Swapping antibody residues against a Coemansia glutaredoxin-like protein

The target is a glutaredoxin-like protein from unclassified Coemansia: MVAKRGAQRLMLTMFTHNRCQLCVHAKEALEHVRQQIPFDIKEVDIRKPGNEAWFEEYKHDVPVIHVNDEFLLWHRVDVAETVAKLQKIQESGSGQQSSAGPGDTRE

The starting antibody Fv, numbered sequentially along each chain (H: heavy, L: light; target residues unprefixed): VH: QVQLQQSGAELVKPGASVKISCKASGVTFNNYFVNWVKQRPGKGLEWIGQINPKFDLENYNGKFKGKATLTADKSSSTAYMQLSSLSSEDSAVYFCARLRVRRRAGRKTYWGQGTSVTVSS VL: DIQMTQTTSSLSASLGDRVTISCRASQDVGIHVNWYQQKPDGTVKLLIYYTDELYSGVPSRFSGSGSGTDYSLTISNLEQEDIATYFCQQSYSYPFTFGGGTKLEIK

The two are predicted to dock like this:
């Protein structure tokens, strides 16, 4: 809850499916991470209709975790390492998403 | 066409440090890990670690913590590896590489040409 | 750390032969085994990823198989250009690890 408003909220996406035991463990570890650094999280079930592209990308790799739409980690969540990574991302912050302006990334 | 171009061979004295560069051209730099791999003469390959240039996030093989330091410069699309306190055990060819096949990245992987480091008096 | 073991360090075969190079993991690594070719000039390239998926541009005479802890690379109809050293690698967990390599010679 207490992240600075100007520092951007961390948005995690967890790519998963219903037969993924590693995903269960990753969710548990992410709850411990959340006790130390706040983030929002959504789950994407790669086997649901409409997610065929994600299924082809990640069917062998779940759980996969993105932060702010970028790959962060996969398979196992080490709590201390993940807190440290999220803190570093938050500190380098809101400028990473849009600081250069949209036209500067066109190539 | 697409390349990871590494800096040239290094001949260095024990105890010194060396910094190897890996410049990406014709390929997206920021979105993917740059990996580093060591190969001693006549030996196999050892994964040293990787860096995500977008977030400056590193994962190291514990064997190389304190020996190798990985950095990246997004503006020049260049990754770096610094090796410190060099000894004869550090004489090797060092590769940078993009190892993961990603559909969203065109399913391409790349290895640099290798950089020979020789540690001798 | 997960050890990847290639017990055969060198292998000699004739043109046209079928050769199989073995790799054993110290624990179950699932589908997460890759195979690399290193030519005599030192050039390294990916051949197989996810145990049995052929990388783009690699001749179909290369194939991979395996599960659990036992994996293999098969080269059918051996050609002169296949003179190289072959490495398996697990990408299941950090640190990523390679087998010791199997040098393939023609004769």
């Amino acid at each position: 809850m207490v992240a600075k408003r100007g520092a951007q909220r961390l948005m995690l996406t967890m790519f998963t499916h219903n037969r993924c035991q590693l995903c269960v463990h990753a969710k548990e570890a992410l709850e411990h991470v959340r006790q130390q650094i706040p983030f929002d999280i959504k789950e994407v079930d790669i086997r649901k209709p409409g997610n065929e592209a994600w299924f082809e990308e990640y069917k062998h790799d779940v759980p996969v975790i993105h932060v702010n739409d970028e790959f962060l980690l996969w398979h196992r969540v080490d709590v201390a390492e993940t807190v440290a990574k999220l803190q570093k991302i938050q500190e380098s912050g809101s400028g990473q998403q849009s600081s250069a302006g949209p036209g500067d990334t066109r190539e | 066409q697409v390349q990871l171009q590494q800096s040239g061979a290094e001949l260095v004295k024990p105890g010194a440090s060396v910094k190897i560069s890996c410049k990406a051209s014709g390929v997206t730099f920021n979105n993917y890990f740059v990996n580093w791999v060591k190969q001693r003469p006549g030996k196999g390959l050892e994964w040293i670690g990787q860096i995500n240039p977008k977030f400056d996030l590193e994962n190291y093989n514990g064997k190389f913590k304190g020996k190798a330091t990985l950095t990246a410069d997004k503006s020049s699309s260049t990754a770096y590896m610094q090796l410190s306190s060099l000894s004869s055990e550090d004489s090797a060819v060092y590769f940078c590489a993009r190892l993961r096949v990603r559909r969203r990245a065109g399913r391409k992987t790349y290895w640099g040409q290798g950089t020979s480091v020789t540690v001798s008096s | 750390d997960i050890q990847m073991t290639q017990t055969t360090s060198s292998l000699s075969a004739s043109l046209g032969d079928r050769v199989t190079i073995s790799c054993r993991a110290s624990q179950d690594v699932g589908i997460h085994v890759n195979w690399y070719q290193q030519k005599p000039d030192g050039t390294v390239k990916l051949l197989i990823y996810y145990t049995d998926e052929l990388y783009s541009g690699v001749p179909s005479r290369f194939s991979g198989s395996g599960s659990g802890t036992d994996y293999s690379l098969t080269i059918s109809n051996l050609e002169q250009e296949d003179i190289a050293t072959y490495f398996c690698q697990q990408s299941y967990s950090y640190p990523f690890t390679f087998g010791g390599g199997t040098k393939l010679e023609i004769k």

All structures and binding effects here are computed predictions, not measurements.

1. Problem: H:F55 in CDR-H2 rests against V67, E70 and I89, while L:Y50 in CDR-L2 touches H60 and hydrogen-bonds to D61. What do H:F55Y and L:Y50K do? Solution: Predicted affinity falls sharply, so the starting design remains the baseline. No reliable binding arrangement emerges. A hydroxyl near nonpolar residues, or the missing ring beside H60, could be responsible.

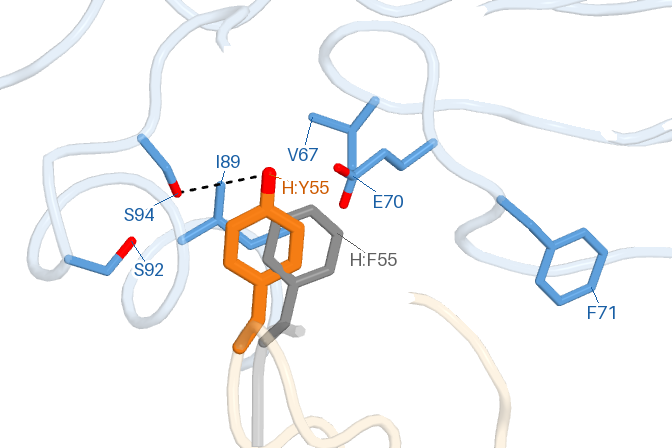
H:F55Y, old side chain gray and new orange, with target V67, E70, F71 and I89 in blue. Throughout, dashed lines are the polar contacts of just the one model drawn; a bond that most other predictions lack is treated as absent in the text.

2. Problem: H:L57 in CDR-H2 lies against the helical residues K85, K88 and I89. L:E53 in CDR-L2 grazes H60, and L:F96 in CDR-L3 contacts W74. How do H:L57M, L:E53V and L:F96M fare? Solution: They are predicted to be very harmful. The antibody cannot be placed with confidence; flexible methionines may be poor substitutes for the branched leucine and flat ring.

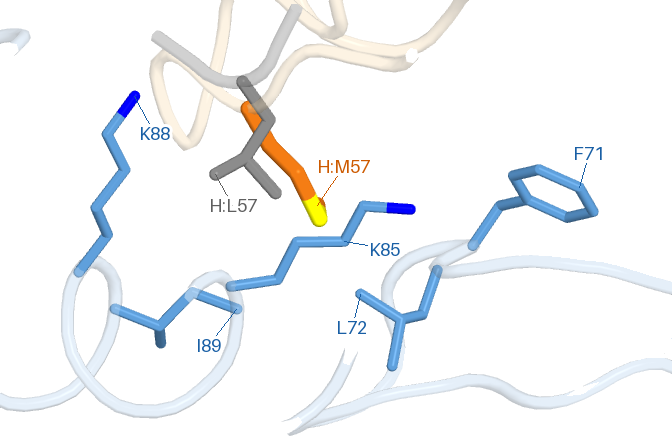
H:L57M near target L72, K85, K88 and I89.

3. Problem: In CDR-H3, H:R102 forms a salt bridge with E57 and hydrogen-bonds to Y58; H:R103 pairs with E56 and bonds through its backbone to E57. What follows from H:R102F and H:R103S? Solution: Predicted binding is essentially unchanged, and the baseline stays. The antibody shifts, with H:F102 against Y58, D61, F71 and W74, and H:S103 bonded to the E56 backbone. Aromatic packing may offset the lost charge pairs.

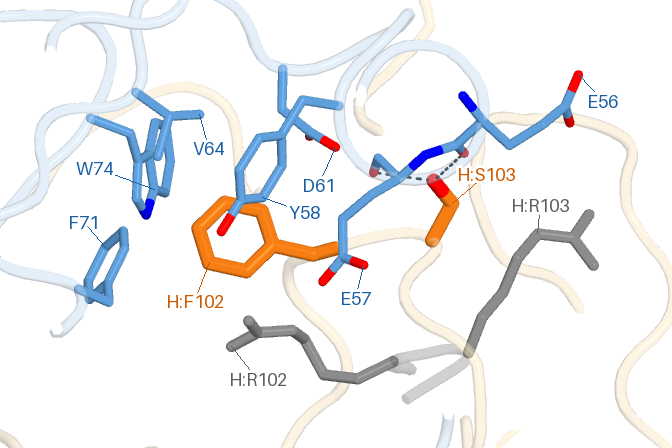
H:R102F and H:R103S near target E56, E57, Y58, F71 and W74, with the old binder overlaid on the new pose.

4. Problem: H:F33 in CDR-H1 touches F71, and H:L57 meets K85, K88 and I89. What happens with H:F33R and H:L57F? Solution: The pair is predicted to destabilize the complex and is dropped. H:R33 keeps F71 and bonds to the L72 and E107 backbones, while H:F57 trades I89 for L72. Losing the salt bridge between H:E58 and K88 may help outweigh those gains.

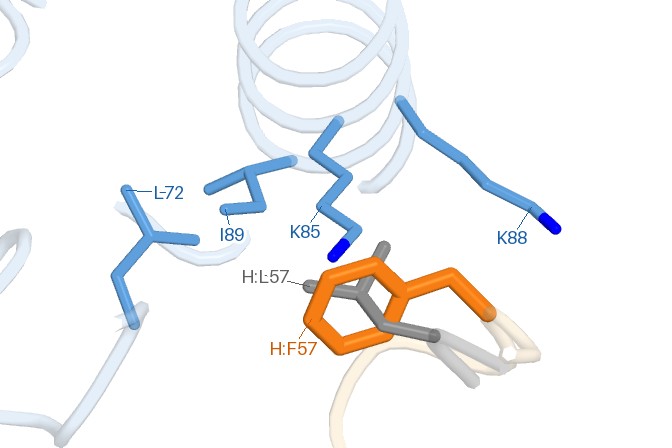
H:L57F beside target L72, K85, K88 and I89.

5. Problem: H:R103 engages E56 and E57, while L:Y92 in CDR-L3 holds H75 through packing and a backbone hydrogen bond. What about H:R103S with L:Y92F? Solution: Predicted affinity rises, giving a new baseline. H:S103 keeps the backbone bond to E57 and adds a side-chain bond. L:F92 retains H75 and reaches L22, which plausibly suits a ring without a hydroxyl. Neither swap can be credited alone.

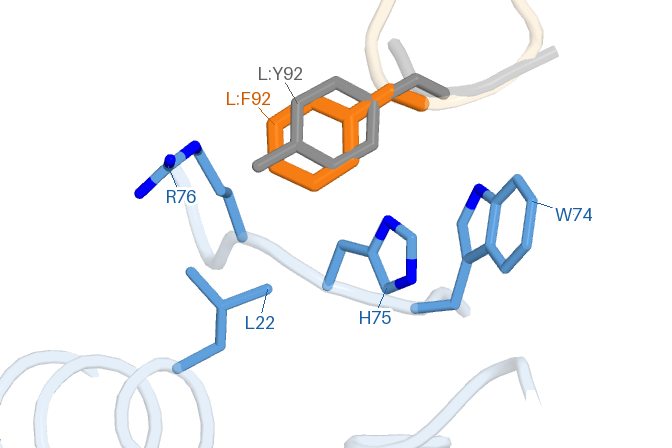
L:Y92F with target L22, W74, H75 and R76.

6. Problem: L:G30 in CDR-L1 has no lasting target contact, and L:Y94 in CDR-L3 only brushes W74. What do L:G30R and L:Y94F change? Solution: They are predicted to be harmless but are not kept. L:R30 reaches L22, L:F94 settles against W74, and L:H32 gains a hydrogen bond to D61. These contacts do not explain the flat result.

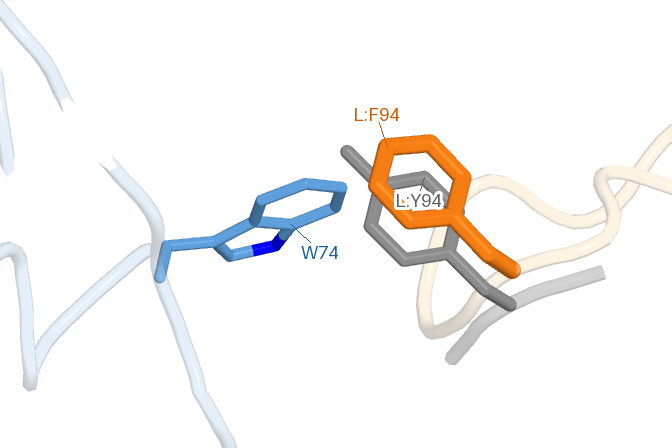
L:Y94F beside target W74.

7. Problem: H:E58 in CDR-H2 forms a salt bridge with K88, and L:Y94 skims W74. How does H:E58I combine with L:Y94F? Solution: Predicted binding is reduced, so the baseline holds. L:F94 again meets W74, but H:I58 merely grazes K85, and H:R104 lets go of E57. Since trial 6 tolerates L:Y94F, the lost charge pair is the likelier cause.

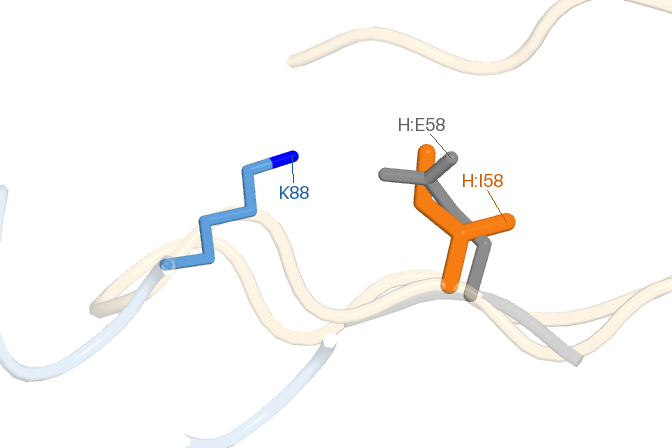
H:E58I beside target K88.

8. Problem: H:F33 touches F71, H:R102 pairs with E57, and H:S103 hydrogen-bonds to E57. What comes of H:F33A, H:R102P and H:S103T? Solution: Predicted affinity falls, and none is kept. In a shifted pose, H:P102 meets Y58, D61, F71 and W74, and H:T103 touches F71. H:A33 loses steady contact, and the salt bridges to E57 and from H:R100 to D61 disappear, perhaps costing more than the packing returns.

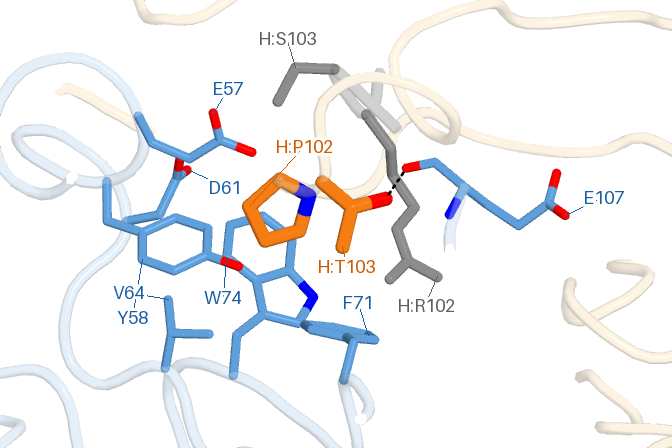
H:R102P and H:S103T near target E57, Y58, D61, F71 and W74, with the old binder overlaid on the new pose.

9. Problem: H:F55 covers V67, E70 and I89, and H:R102 pairs with E57. Where do H:F55V and H:R102Q lead? Solution: Predicted binding is about unchanged, leaving the baseline in place. The smaller H:V55 keeps only E70, and neutral H:Q102 hardly reaches E57. The lost contacts appear dispensable here, though H:L57 newly touching L72 may compensate.

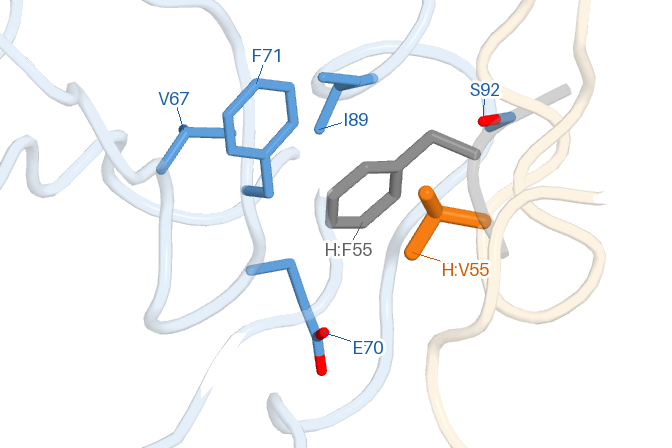
H:F55V near target V67, E70, F71 and I89.

10. Problem: H:F33 sits against F71, and L:Y94 lightly touches W74. What is the effect of H:F33E and L:Y94L? Solution: Together they are predicted to be helpful and join the baseline. H:E33 still touches F71, and L:L94 fits against W74. H:R100 exchanges its D61 salt bridge for contact with F71, and H:R107 bonds to the E56 backbone. Better coverage of the strand residues F71 and W74 is a plausible reason.

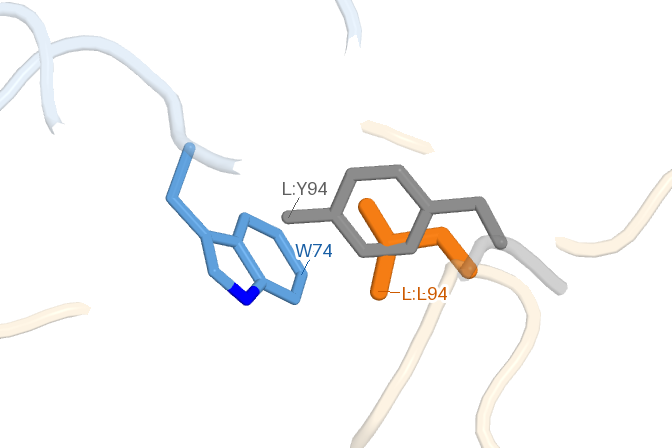
L:Y94L beside target W74.

11. Problem: H:F55 contacts V67, E70 and I89. H:R104 in CDR-H3 touches W54 and T105 and bonds through its backbone to E57. How do H:F55G and H:R104H fare? Solution: They are predicted to be harmful and are discarded. H:H104 engages E57 more closely, but H:G55 scarcely reaches E70, the antibody shifts, and H:L57 leaves K85 and K88. Removing a side chain entirely may loosen CDR-H2 against the helix.

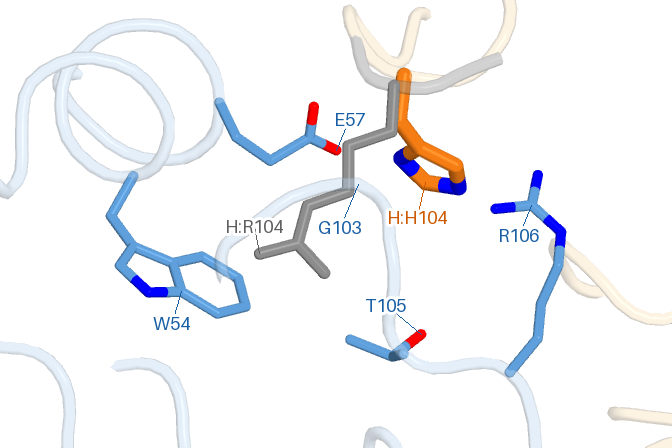
H:R104H near target W54, E57 and T105.

12. Problem: H:L57 meets K85, K88 and I89; H:R104 contacts W54, E57 and T105; L:Y50 holds H60 and D61. What do H:L57Y, H:R104T and L:Y50L do? Solution: Predicted binding is greatly reduced, and the baseline stands. The modelled arrangement is too uncertain to read. Leucine cannot replace the tyrosine's hydrogen bond to D61, and H:Y57 may crowd the helix.

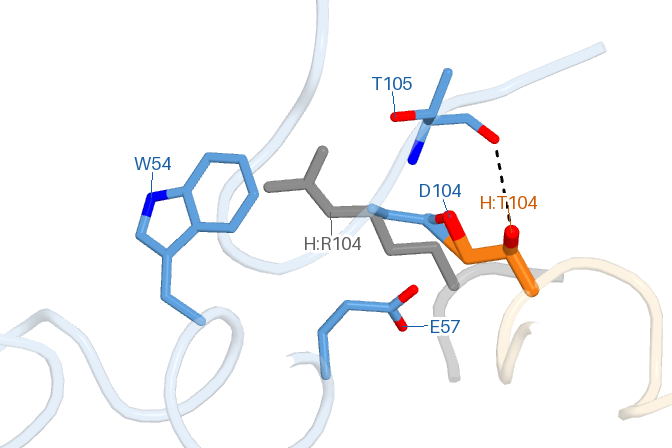
H:R104T near target W54, E57, D104 and T105.

13. Problem: H:N52 in CDR-H2 just brushes F71, and H:A105 in CDR-H3 touches E107. What follows from H:N52R and H:A105S? Solution: Predicted affinity stays about level, so neither is carried forward. H:R52 lies against F71 and L72 and bonds to their backbones, while H:S105 keeps E107. The pose moves and H:F55 loses V67 and E70, possibly cancelling the gain.

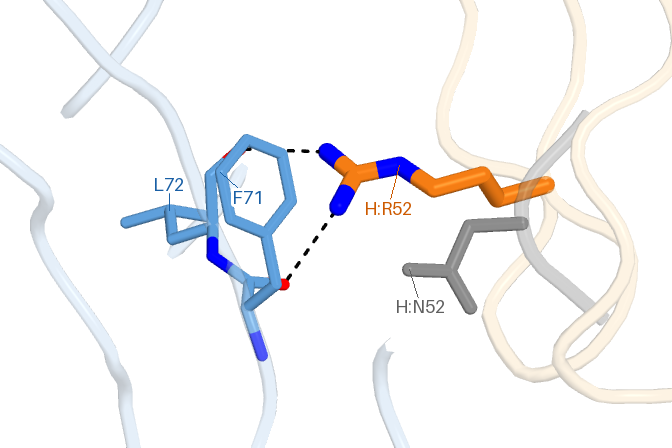
H:N52R beside target F71 and L72.

14. Problem: H:V34 in CDR-H1 makes no steady contact, H:N52 grazes F71, and H:R102 pairs with E57. What happens with H:V34M, H:N52R and H:R102P? Solution: The combination is predicted to stabilize the complex and becomes the baseline. As the antibody shifts, H:R52 bonds to the F71 and L72 backbones, and H:P102 nestles among Y58, D61, F71 and W74. H:V101 gains W74 and H:S103 gains F71. Similar arginine and proline contacts bring no net gain in trials 13 and 8, so they may need each other, or indirect support from H:M34, which stays off the target.

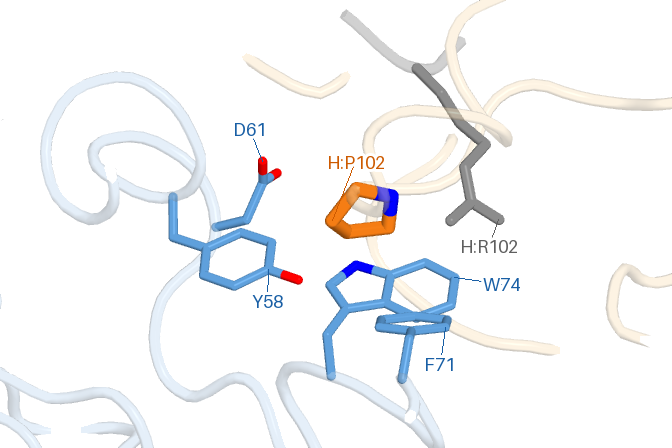
H:R102P among target Y58, D61, F71 and W74, with the old binder overlaid on the new pose.

15. Problem: Neither H:F29 in CDR-H1 nor L:T51 in CDR-L2 consistently touches the target. What do H:F29I and L:T51S change? Solution: The swaps are predicted to be harmless, and the baseline is retained. Both new residues also lack steady contacts, which probably explains the indifference.

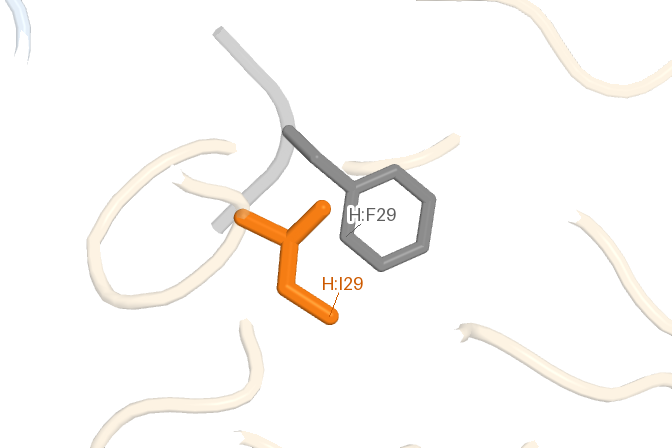
H:F29I, with no target residue near enough to draw.

The best design comes from trial 14 and carries H:F33E, H:V34M, H:N52R, H:R102P, H:R103S, L:Y92F and L:Y94L. Its predicted binding is greatly improved over the start, and its interface is confidently modelled.

Final sequence: VH: QVQLQQSGAELVKPGASVKISCKASGVTFNNYEMNWVKQRPGKGLEWIGQIRPKFDLENYNGKFKGKATLTADKSSSTAYMQLSSLSSEDSAVYFCARLRVPSRAGRKTYWGQGTSVTVSS VL: DIQMTQTTSSLSASLGDRVTISCRASQDVGIHVNWYQQKPDGTVKLLIYYTDELYSGVPSRFSGSGSGTDYSLTISNLEQEDIATYFCQQSFSLPFTFGGGTKLEIK

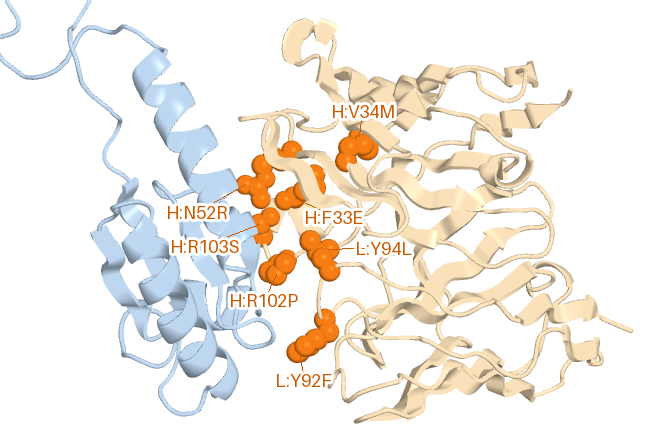
The final complex, target pale blue and binder pale orange, with side chains that differ from the start as orange spheres.

The predictions favor compact nonpolar side chains, H:V101 and H:P102, over F71 and W74, with aromatic L:F96 on W74 and H:R52 donating hydrogen bonds to the strand backbone. At the target's loops they favor rings: L:Y50 against H60 and bonded to D61, L:H32 at H60 and H75, and L:F92 linking H75 to helical L22. Along K85, K88 and I89 they favor leucine at H:57, supported by hydrophobic H:F55. Positive H:K54 and H:R104 complement E70 and E57.

The predictions argue against replacing H:L57, L:Y50 or L:F96, cutting H:F55 down to glycine, or making H:E58 hydrophobic, although each warning comes from combined swaps. Extra contacts alone do not ensure higher predicted affinity, so weigh them against what a shifting pose gives up.